# Side-chain changes in a minibinder for a DUF2262 domain protein

The target was a DUF2262 domain-containing protein from Flavobacteriaceae, possibly a single domain of a longer chain. Its site was a face of β-strands, bordered by loops and short helical stretches, that mixed aromatic side chains with exposed acids. The binder had 64 residues, forming a short N-terminal strand and three helices.

Target sequence: MGLFDFFKKQPKFQDEVFGLLTYNVFKDNTKNFYSGDILFQGFLIGITIDAKDKGPSQLQKDFFKKLTSDYKNIKDEIILPFLQIELEDTIEESGLANFDTEFELDGISIGYISNQKTEWSVTYDSKPMRHFVTIDFDGMTPKDMMIDG

Starting binder: MIRFKNNRHALKDLIEDIIERHDHDHDHDHDEVYEEVMQLVEEKAETRAGRRYLIGYYEDLVSR

The predicted pose of the binder on its target:
């Protein structure tokens, strides 16, 4: 009987912090993640959380709550200075003066979290670059930037 | 350091191609279509945001 299940869908998972999520499963299950949409800083953005079949961990949920509280400070004191250095040959400094309108917050990704490592990233849809810009973090330390479009 | 990755919008065409090939075959192997799309996403989409976008696109196409 191969007529049902014509279009396979990923399982849904309801999380108390992240809301309704889809569980995305790969052959290498260390790549599995939950994805969804969430209201963050007044914007509807994408969220991903690296986790296996038991859902997001309490550490990941606690980190997201802290991130929500601290985001404006992280943006002003860490993200913007980092981008000024990394993008100095790509855009004019004035391109970052209108950051909130020119770099639309697209999504946040939360990796596995332990006492030693808090991997996460933020992605912006950058109008001046015409690409997505992703900043990878460990805790409050920006580690890398990727341009993807 | 700036690194450029595969364009998530360009990969939409490849997802459409996978779906169309299986439609033309009339084989209705739903696991094969799903596995092919997820393998493309796993191999070609370099960011979590890109993977989220492409998986959502696939789900929209197949739920219509």
């Amino acid at each position: 009987m191969g007529l049902f299940d014509f279009f396979k869908k990923q399982p849904k998972f309801q999380d108390e912090v992240f809301g309704l999520l889809t569980y995305n499963v790969f052959k290498d299950n260390t790549k599995n993640f939950y994805s969804g949409d969430i209201l963050f800083q007044g914007f509807l953005i994408g969220i991903t959380i690296d986790a296996k079949d038991k859902g997001p961990s309490q550490l990941q949920k606690d980190f997201f709550k802290k991130l929500t509280s601290d985001y404006k400070n992280i943006k002003d004191e860490i993200i913007l200075p980092f981008l000024q250095i990394e993008l100095e040959d790509t855009i004019e400094e004035s391109g970052l003066a209108n950051f909130d309108t020119e770099f639309e917050l697209d999504g946040i990704s939360i990796g596995y979290i332990s006492n030693q490592k808090t991997e996460w990233s933020v992605t912006y849809d950058s109008k001046p670059m015409r690409h997505f810009v992703t900043i990878d973090f460990d805790g409050m330390t920006p580690k890398d930037m990727m341009i993807d479009g | 350091m700036i690194r450029f990755k595969n364009n998530r919008h360009a990969l939409k065409d490849l997802i459409e191609d996978i779906i169309e090939r299986h439609d033309h075959d009339h084989d209705h192997d739903h696991d094969e279509v799903y596995e092919e799309v997820m393998q493309l996403v796993e191999e070609k989409a370099e960011t979590r945001a890109g993977r989220r976008y492409l998986i959502g696109y696939y789900e929209d196409l197949v739920s219509r």

Every structure and every effect on binding below was computed, not measured. Each mutant was built from the best design so far, the incumbent, and compared with it.

## 1. I2K/R51Q

Consider I2K/R51Q, which was predicted to improve binding greatly. On the binder's strand, Ile2 had rested against target Met145 and Ile147. Lys2 kept the Met145 contact and reached the backbone of target Glu86 with a hydrogen bond, plausibly because lysine offers both a greasy stem and a polar tip. In helix 3, Gln51 lay against target Phe33 as Arg51 had. Neither change could be credited alone, and both were carried forward.

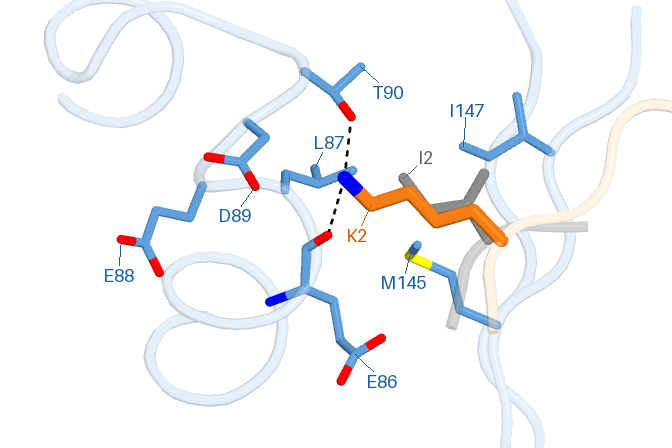
I2K near target Glu86, Met145 and Ile147, with the old side chain gray, the new one orange and target residues blue. Here and below, any dashes link polar atoms that lie close in one sampled model; only those that persist from model to model count as bonds in the text.

## 2. H30P/V62E

The modeled complex suggested that H30P/V62E loosened binding sharply. Binder His30, in helix 2, had hydrogen-bonded to the backbone of target Phe6 and Phe7, while Val62 in helix 3 touched that same Phe7. The mutant could not be placed reliably. Proline cannot donate those bonds and can distort a helix, making it a reasonable suspect.

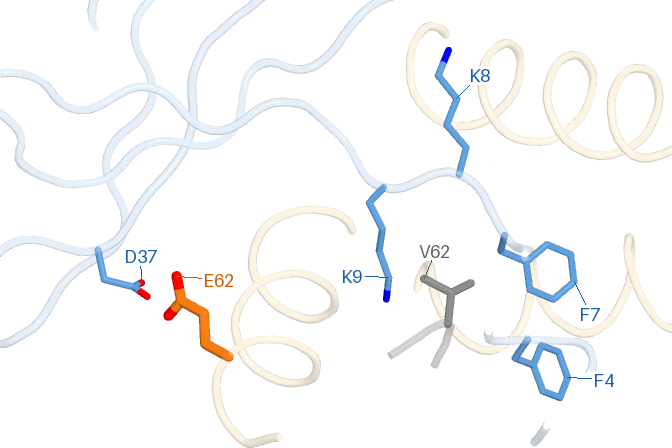
V62E near target Phe4, Phe7 and Lys8, with the mutant laid onto the earlier pose.

## 3. R52D/I55P

R52D/I55P, when placed in the incumbent, shifted predicted binding very unfavorably. Both positions lay in binder helix 3, where Arg52 had formed a salt bridge with target Asp106 and Ile55 had covered target Asn24 and Phe33. No dependable binding mode emerged. Either an acid facing an acid or a proline within the helix could have been responsible.

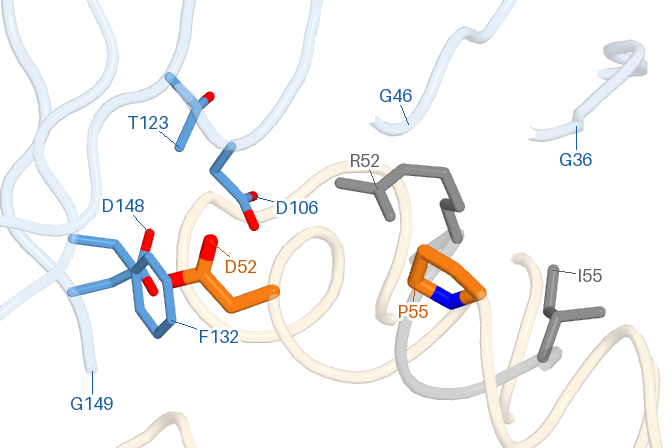
R52D/I55P with target Gly46, Asp106 and Phe132, the mutant laid onto the earlier pose.

## 4. R3K/Y58W

R3K/Y58W was a predicted loss for binding. Binder Arg3 had made a backbone hydrogen bond with target Ile147, whereas Lys3 only grazed Met146 and Ile147 there. In helix 3, Trp58 settled against target Phe7, but binder Ile19 lost its hold on that ring. Weaker strand pairing may have outweighed the new aromatic contact.

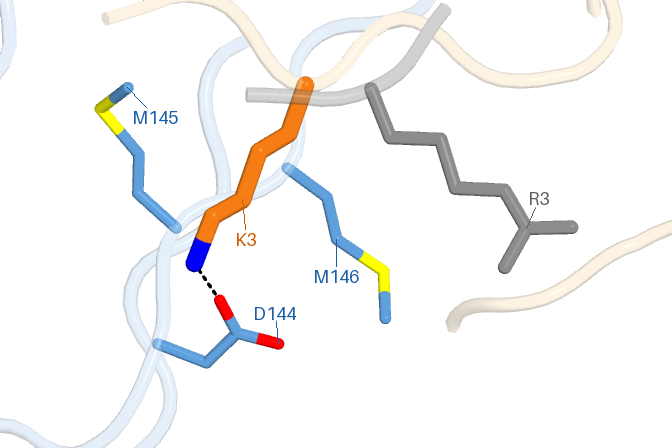
R3K beside target Asp144, Met145 and Met146.

## 5. Y34N/R48S

Given Y34N/R48S, the mutant was expected to fall far short of the incumbent in binding. Binder Tyr34, in helix 2, had hydrogen-bonded to target Gln10 and the Val25 backbone. Binder Arg48, in helix 3, had lain across target Phe33, Thr48 and Ser109 and formed a salt bridge with Asp50. The shorter replacements probably lacked the reach for these jobs, and the mutant's position was uncertain.

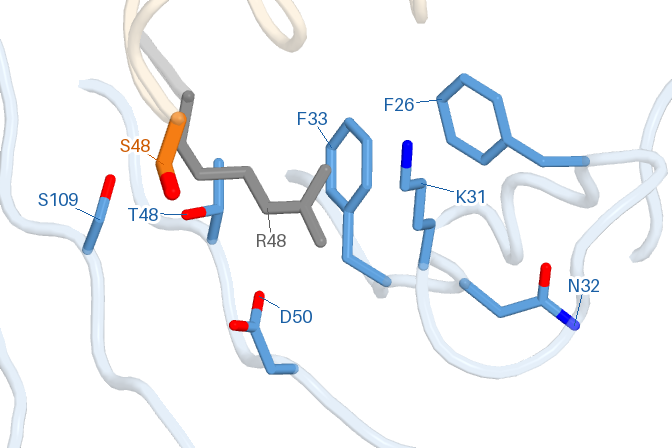
R48S near target Phe33, Thr48 and Asp50, with the mutant laid onto the earlier pose.

## 6. K2Q/R8Q

With K2Q/R8Q in the binder, predicted affinity fell steeply. Gln2 kept no stable contact where Lys2 had met target Glu86 and Met145. In helix 1, Arg8 had paired with target Asp148 and touched Phe132, but Gln8 only brushed Asp148 and Gly149. Removing both positive charges near acidic residues was a plausible cause, though their shares could not be separated.

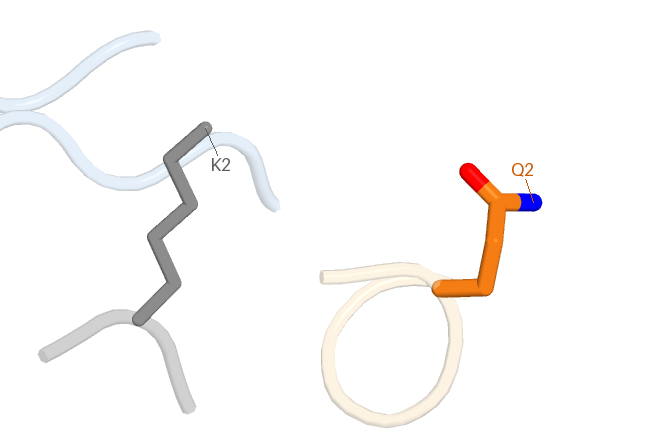
K2Q with the old binder laid onto the new pose and no target residue close enough to draw.

## 7. S63T/R64K

Consider S63T/R64K, which was predicted to leave binding about the same. These conservative changes sat at the binder's C-terminus, where the old residues had scarcely reached the target. Thr63 picked up target Phe6, and Lys64 held no steady contact. Other contacts with the target's N-terminal segment came and went, apparently an even trade, so the incumbent stayed.

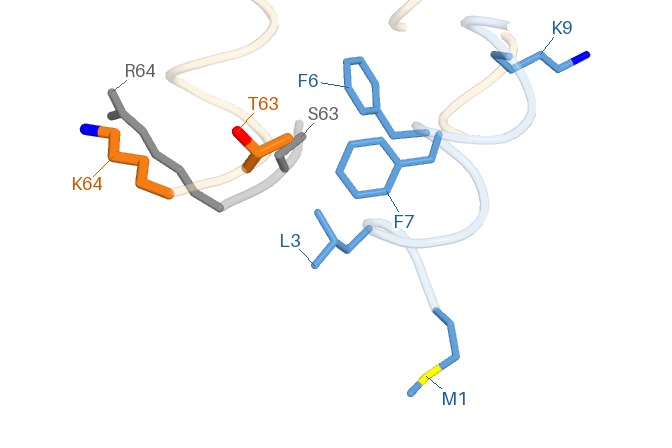
S63T/R64K near target Leu3, Phe6, Phe7 and Lys9.

## 8. N6D/E59K

The modeled complex suggested that N6D/E59K tightened binding. In the loop after the binder's strand, Asp6 touched target Gly149, where Asn6 had lacked a regular partner. In helix 3, Lys59 gave up Glu59's salt bridge with target Lys12 and lay against target Leu3, Phe6 and Phe7. The added packing may have offset having like charges nearby, although the binder also shifted, which blurred the explanation. This mutant became the incumbent.

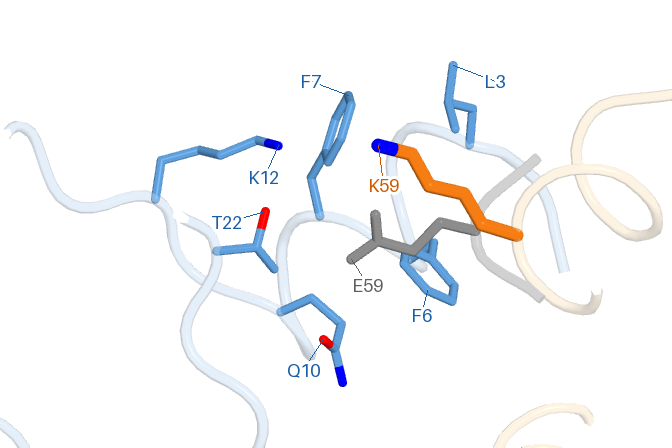
E59K among target Leu3, Phe6, Phe7 and Lys12.

## 9. K5G/Y53H/V62E

K5G/Y53H/V62E, when placed in the incumbent, shifted predicted binding favorably. Binder Gly5 made a backbone hydrogen bond with target Ile147, which Lys5 had only skimmed. Backbone bonds also appeared from binder Met1 and Arg3 to target Met145, and from binder Asp6 to target Gly149. Glycine's flexibility may have helped the strands pair.

In helix 3, His53 hydrogen-bonded to target Asp106 and touched Phe132, where Tyr53 had made no lasting contact. Glu62 lost Val62's contact with target Phe6. All three changes were carried forward, so V62E was tolerable here, which pointed further toward proline as the trouble in mutant 2.

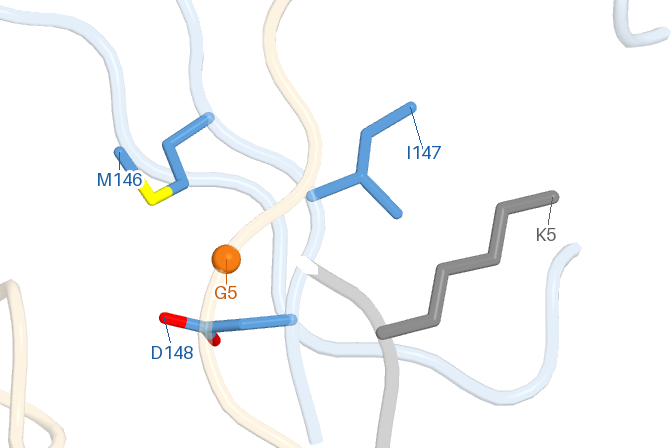
K5G beside target Met146, Ile147 and Asp148, with the old binder laid onto the new pose.

## 10. R8L/L54I

R8L/L54I was a loss for computed binding. Binder Leu8 could not replace Arg8's salt bridge with target Asp148 and hardly reached Gly149. Position 54, in helix 3, had no steady target contact before or after. Binder Glu42 also lost its hydrogen bonds to the backbone of target Lys27 and Asp28, so the cost may have been spread across the interface.

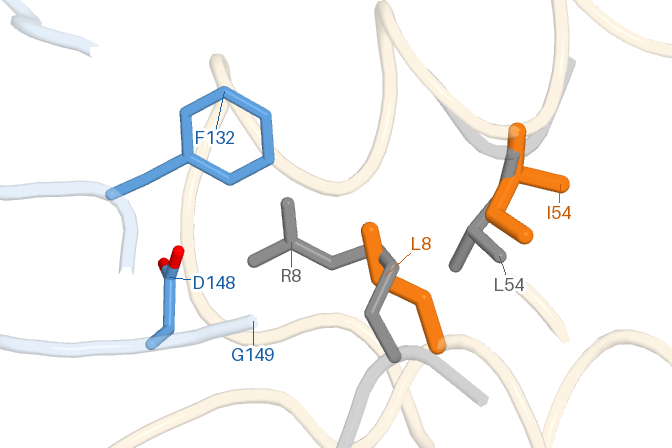
R8L/L54I with target Phe132, Asp148 and Gly149.

## 11. L54I/Y58K

Given L54I/Y58K, the mutant was expected to bind far less well than the incumbent. Neither helix 3 position touched the target consistently, before or after, yet the binder adopted a different pose. Direct contacts did not explain this result; altered packing within the binder was one possibility.

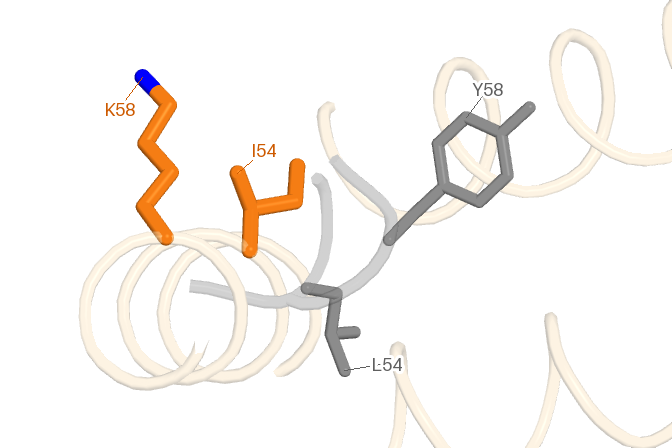
L54I/Y58K with the old binder laid onto the new pose and no target residue near enough to show.

## 12. R8L/Q39D

With R8L/Q39D in the binder, predicted affinity held roughly steady. The salt bridge to target Asp148 disappeared again, but this time Leu8 nestled against target Phe132 and made a backbone hydrogen bond with Gly149. In helix 2, Asp39 formed a salt bridge with target Lys27, which Gln39 had only approached. These gains may have compensated, suggesting that Arg8 was replaceable in some settings. The incumbent was retained.

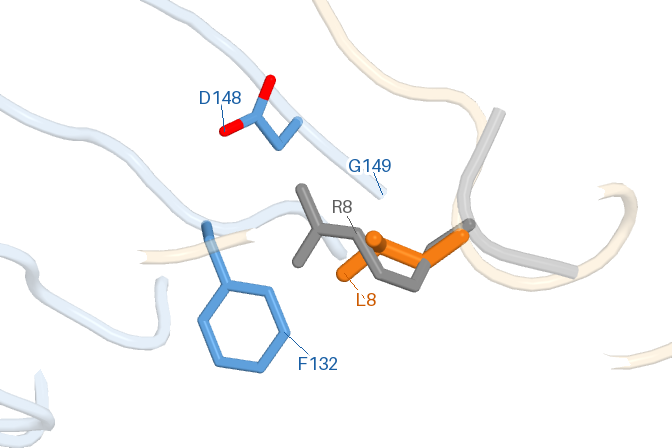
R8L beside target Phe132, Asp148 and Gly149.

## 13. E42Q/R52D

Consider E42Q/R52D, which was predicted to worsen binding severely. Binder Glu42, in helix 2, had touched target Phe26, bonded to the Lys27 and Asp28 backbone, and formed a salt bridge with Lys31. Gln42 removed that charge, while Asp52 again replaced the partner of target Asp106 with an acid. No trustworthy pose resulted, and the combined loss of charge complementarity was a likely reason.

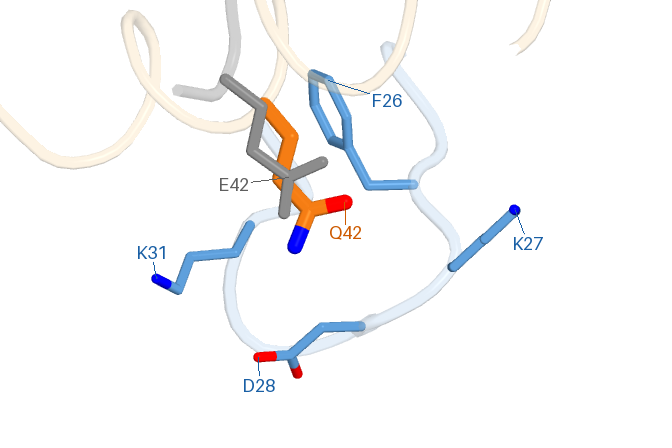
E42Q near target Phe26, Lys27, Asp28 and Lys31.

## 14. R8N/H28M/D29W

The modeled complex suggested that R8N/H28M/D29W loosened binding. Binder Asn8 still touched target Gly149 but lacked the salt bridge to Asp148. Binder loop positions 28 and 29 had no stable target contacts with either set of side chains. Unlike in mutant 12, no new salt bridge offset the missing one, which may explain the difference.

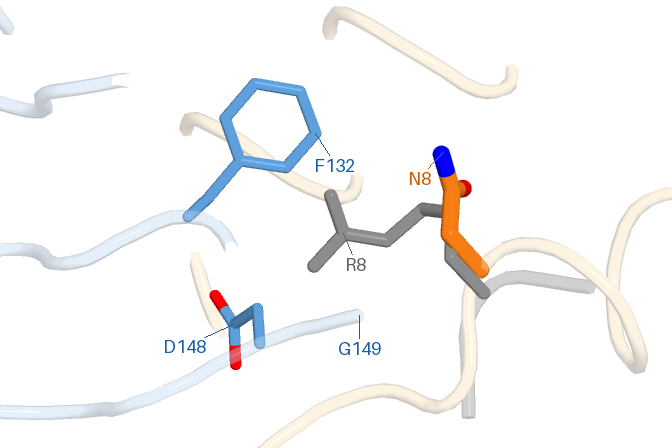
R8N next to target Phe132, Asp148 and Gly149.

## 15. D6T/R48Q

D6T/R48Q, when placed in the incumbent, shifted predicted binding strongly for the worse. Binder Asp6 had made a backbone bond with target Gly149, despite sitting near the like charge of Asp148. Gln48 could not reproduce Arg48's salt bridge to target Asp50, and the complex could not be modeled with confidence. Together with mutant 5, this suggested that binder position 48 needed length and positive charge, though it was never changed alone.

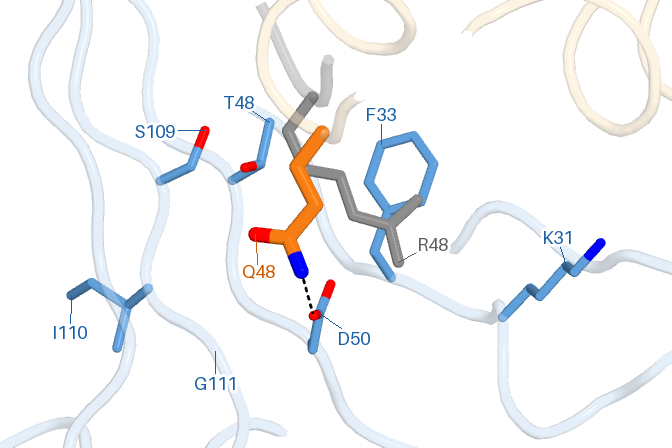
R48Q among target Lys31, Phe33, Thr48, Asp50 and Ser109.

## 16. Q39D/R52M/Y58K

Q39D/R52M/Y58K was a large predicted loss for binding. Binder Met52 spread across target Ile47, Thr48 and Gly107 through Ser109, but lost the Asp106 salt bridge. The binder shifted, and its Arg8 switched from target Asp148 to Asp106. Binder Asp39 found no steady partner this time, while Lys58 reached target Phe7 and Thr22 near the like charge of Lys12. Extra packing seemed a poor substitute for Arg52's charge, although Y58K could also have contributed.

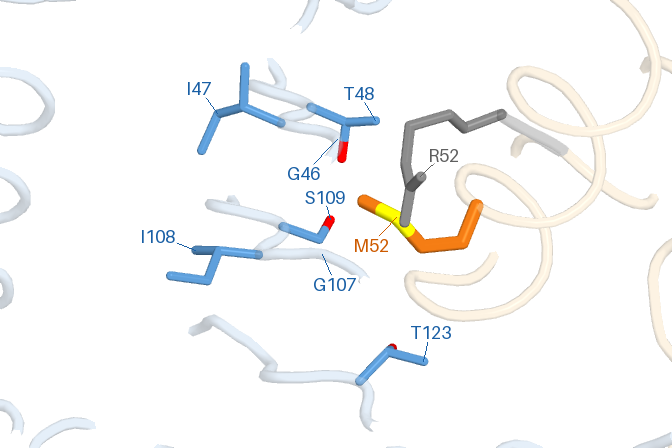
R52M against target Ile47, Thr48, Gly107 and Ser109.

## 17. K2I/H53L

Given K2I/H53L, the mutant was expected to trail the incumbent in binding by a wide margin. Binder Ile2 retained contact with target Met145 and Ile147 but lacked the hydrogen bond Lys2 had been making to target Thr90. Leu53 lost His53's contacts with target Asp106 and Phe132. The binder moved, dropping its bonds to target Asp148 and Gly149, perhaps because the lost polar contacts had helped position it.

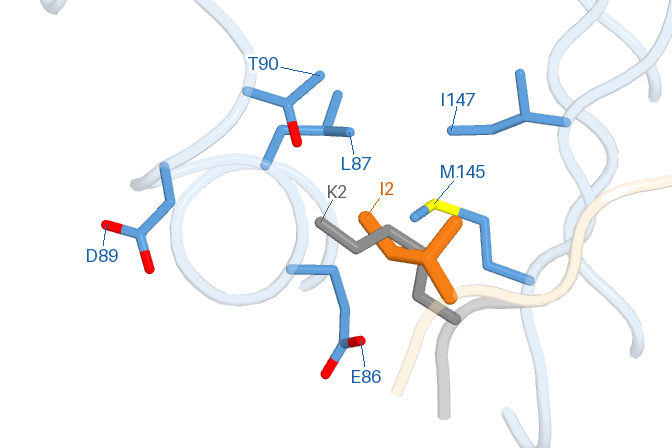
K2I near target Glu86, Thr90, Met145 and Ile147.

## 18. M38V/H53V

With M38V/H53V in the binder, predicted affinity fell. In helix 2, Met38 had leaned on target Phe26, whereas the shorter Val38 met target Phe6 and Lys27 in a shifted pose. Binder Val53 made no consistent contact, and the bonds to target Asp148 and Gly149 vanished again. The resemblance to mutant 17 suggested that His53 helped hold this end of the interface in place.

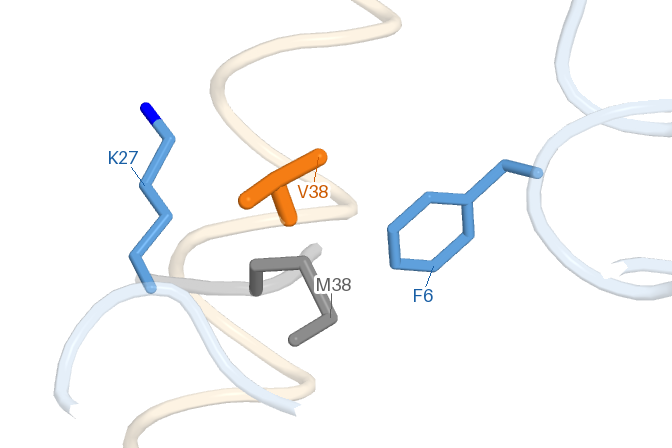
M38V with target Phe6 and Lys27, the old binder laid onto the new pose.

## The best design and what the predictions favor

Mutant 9 was the best overall, carrying I2K/K5G/N6D/R51Q/Y53H/E59K/V62E. It was predicted to bind far better than the starting design, with a confidently modeled interface.

Final binder: MKRFGDNRHALKDLIEDIIERHDHDHDHDHDEVYEEVMQLVEEKAETRAGQRHLIGYYKDLESR

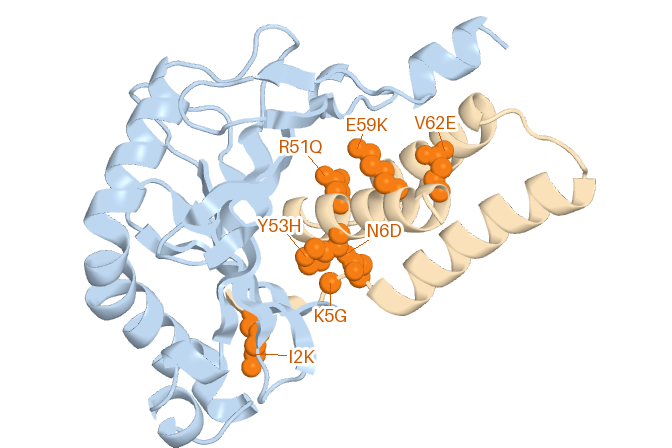
The final complex, with the target pale blue, the binder pale orange and side chains that differ from the start shown as orange spheres.

The predictions favored a binder whose N-terminal strand and adjoining loop paired with the target backbone from Met145 to Gly149. That arrangement went with glycine at binder position 5 and a lysine at position 2, able to pack and hydrogen-bond at once. Along helix 3, they favored long, positive side chains at 48 and 52, facing target Asp50 and Asp106, and a histidine at 53 that could bond to Asp106 while touching Phe132. Binder Arg8 suited target Asp148, though leucine was tolerated in one combination.

Around the target's aromatic patch, the favored design placed Met38 and Val41 against target Phe26, and Gln51 and Ile55 against target Phe33. An acid at binder position 42 matched target Lys31, while binder Tyr34 and Lys59 met target Gln10.

Because the changes came in groups, these preferences remained inferences. The predictions argued against prolines in the binder's helices, neutral or acidic replacements for Arg48 and Arg52, aliphatic residues at 53, and assuming that positions without steady target contacts, such as 54 and 58, were free to change.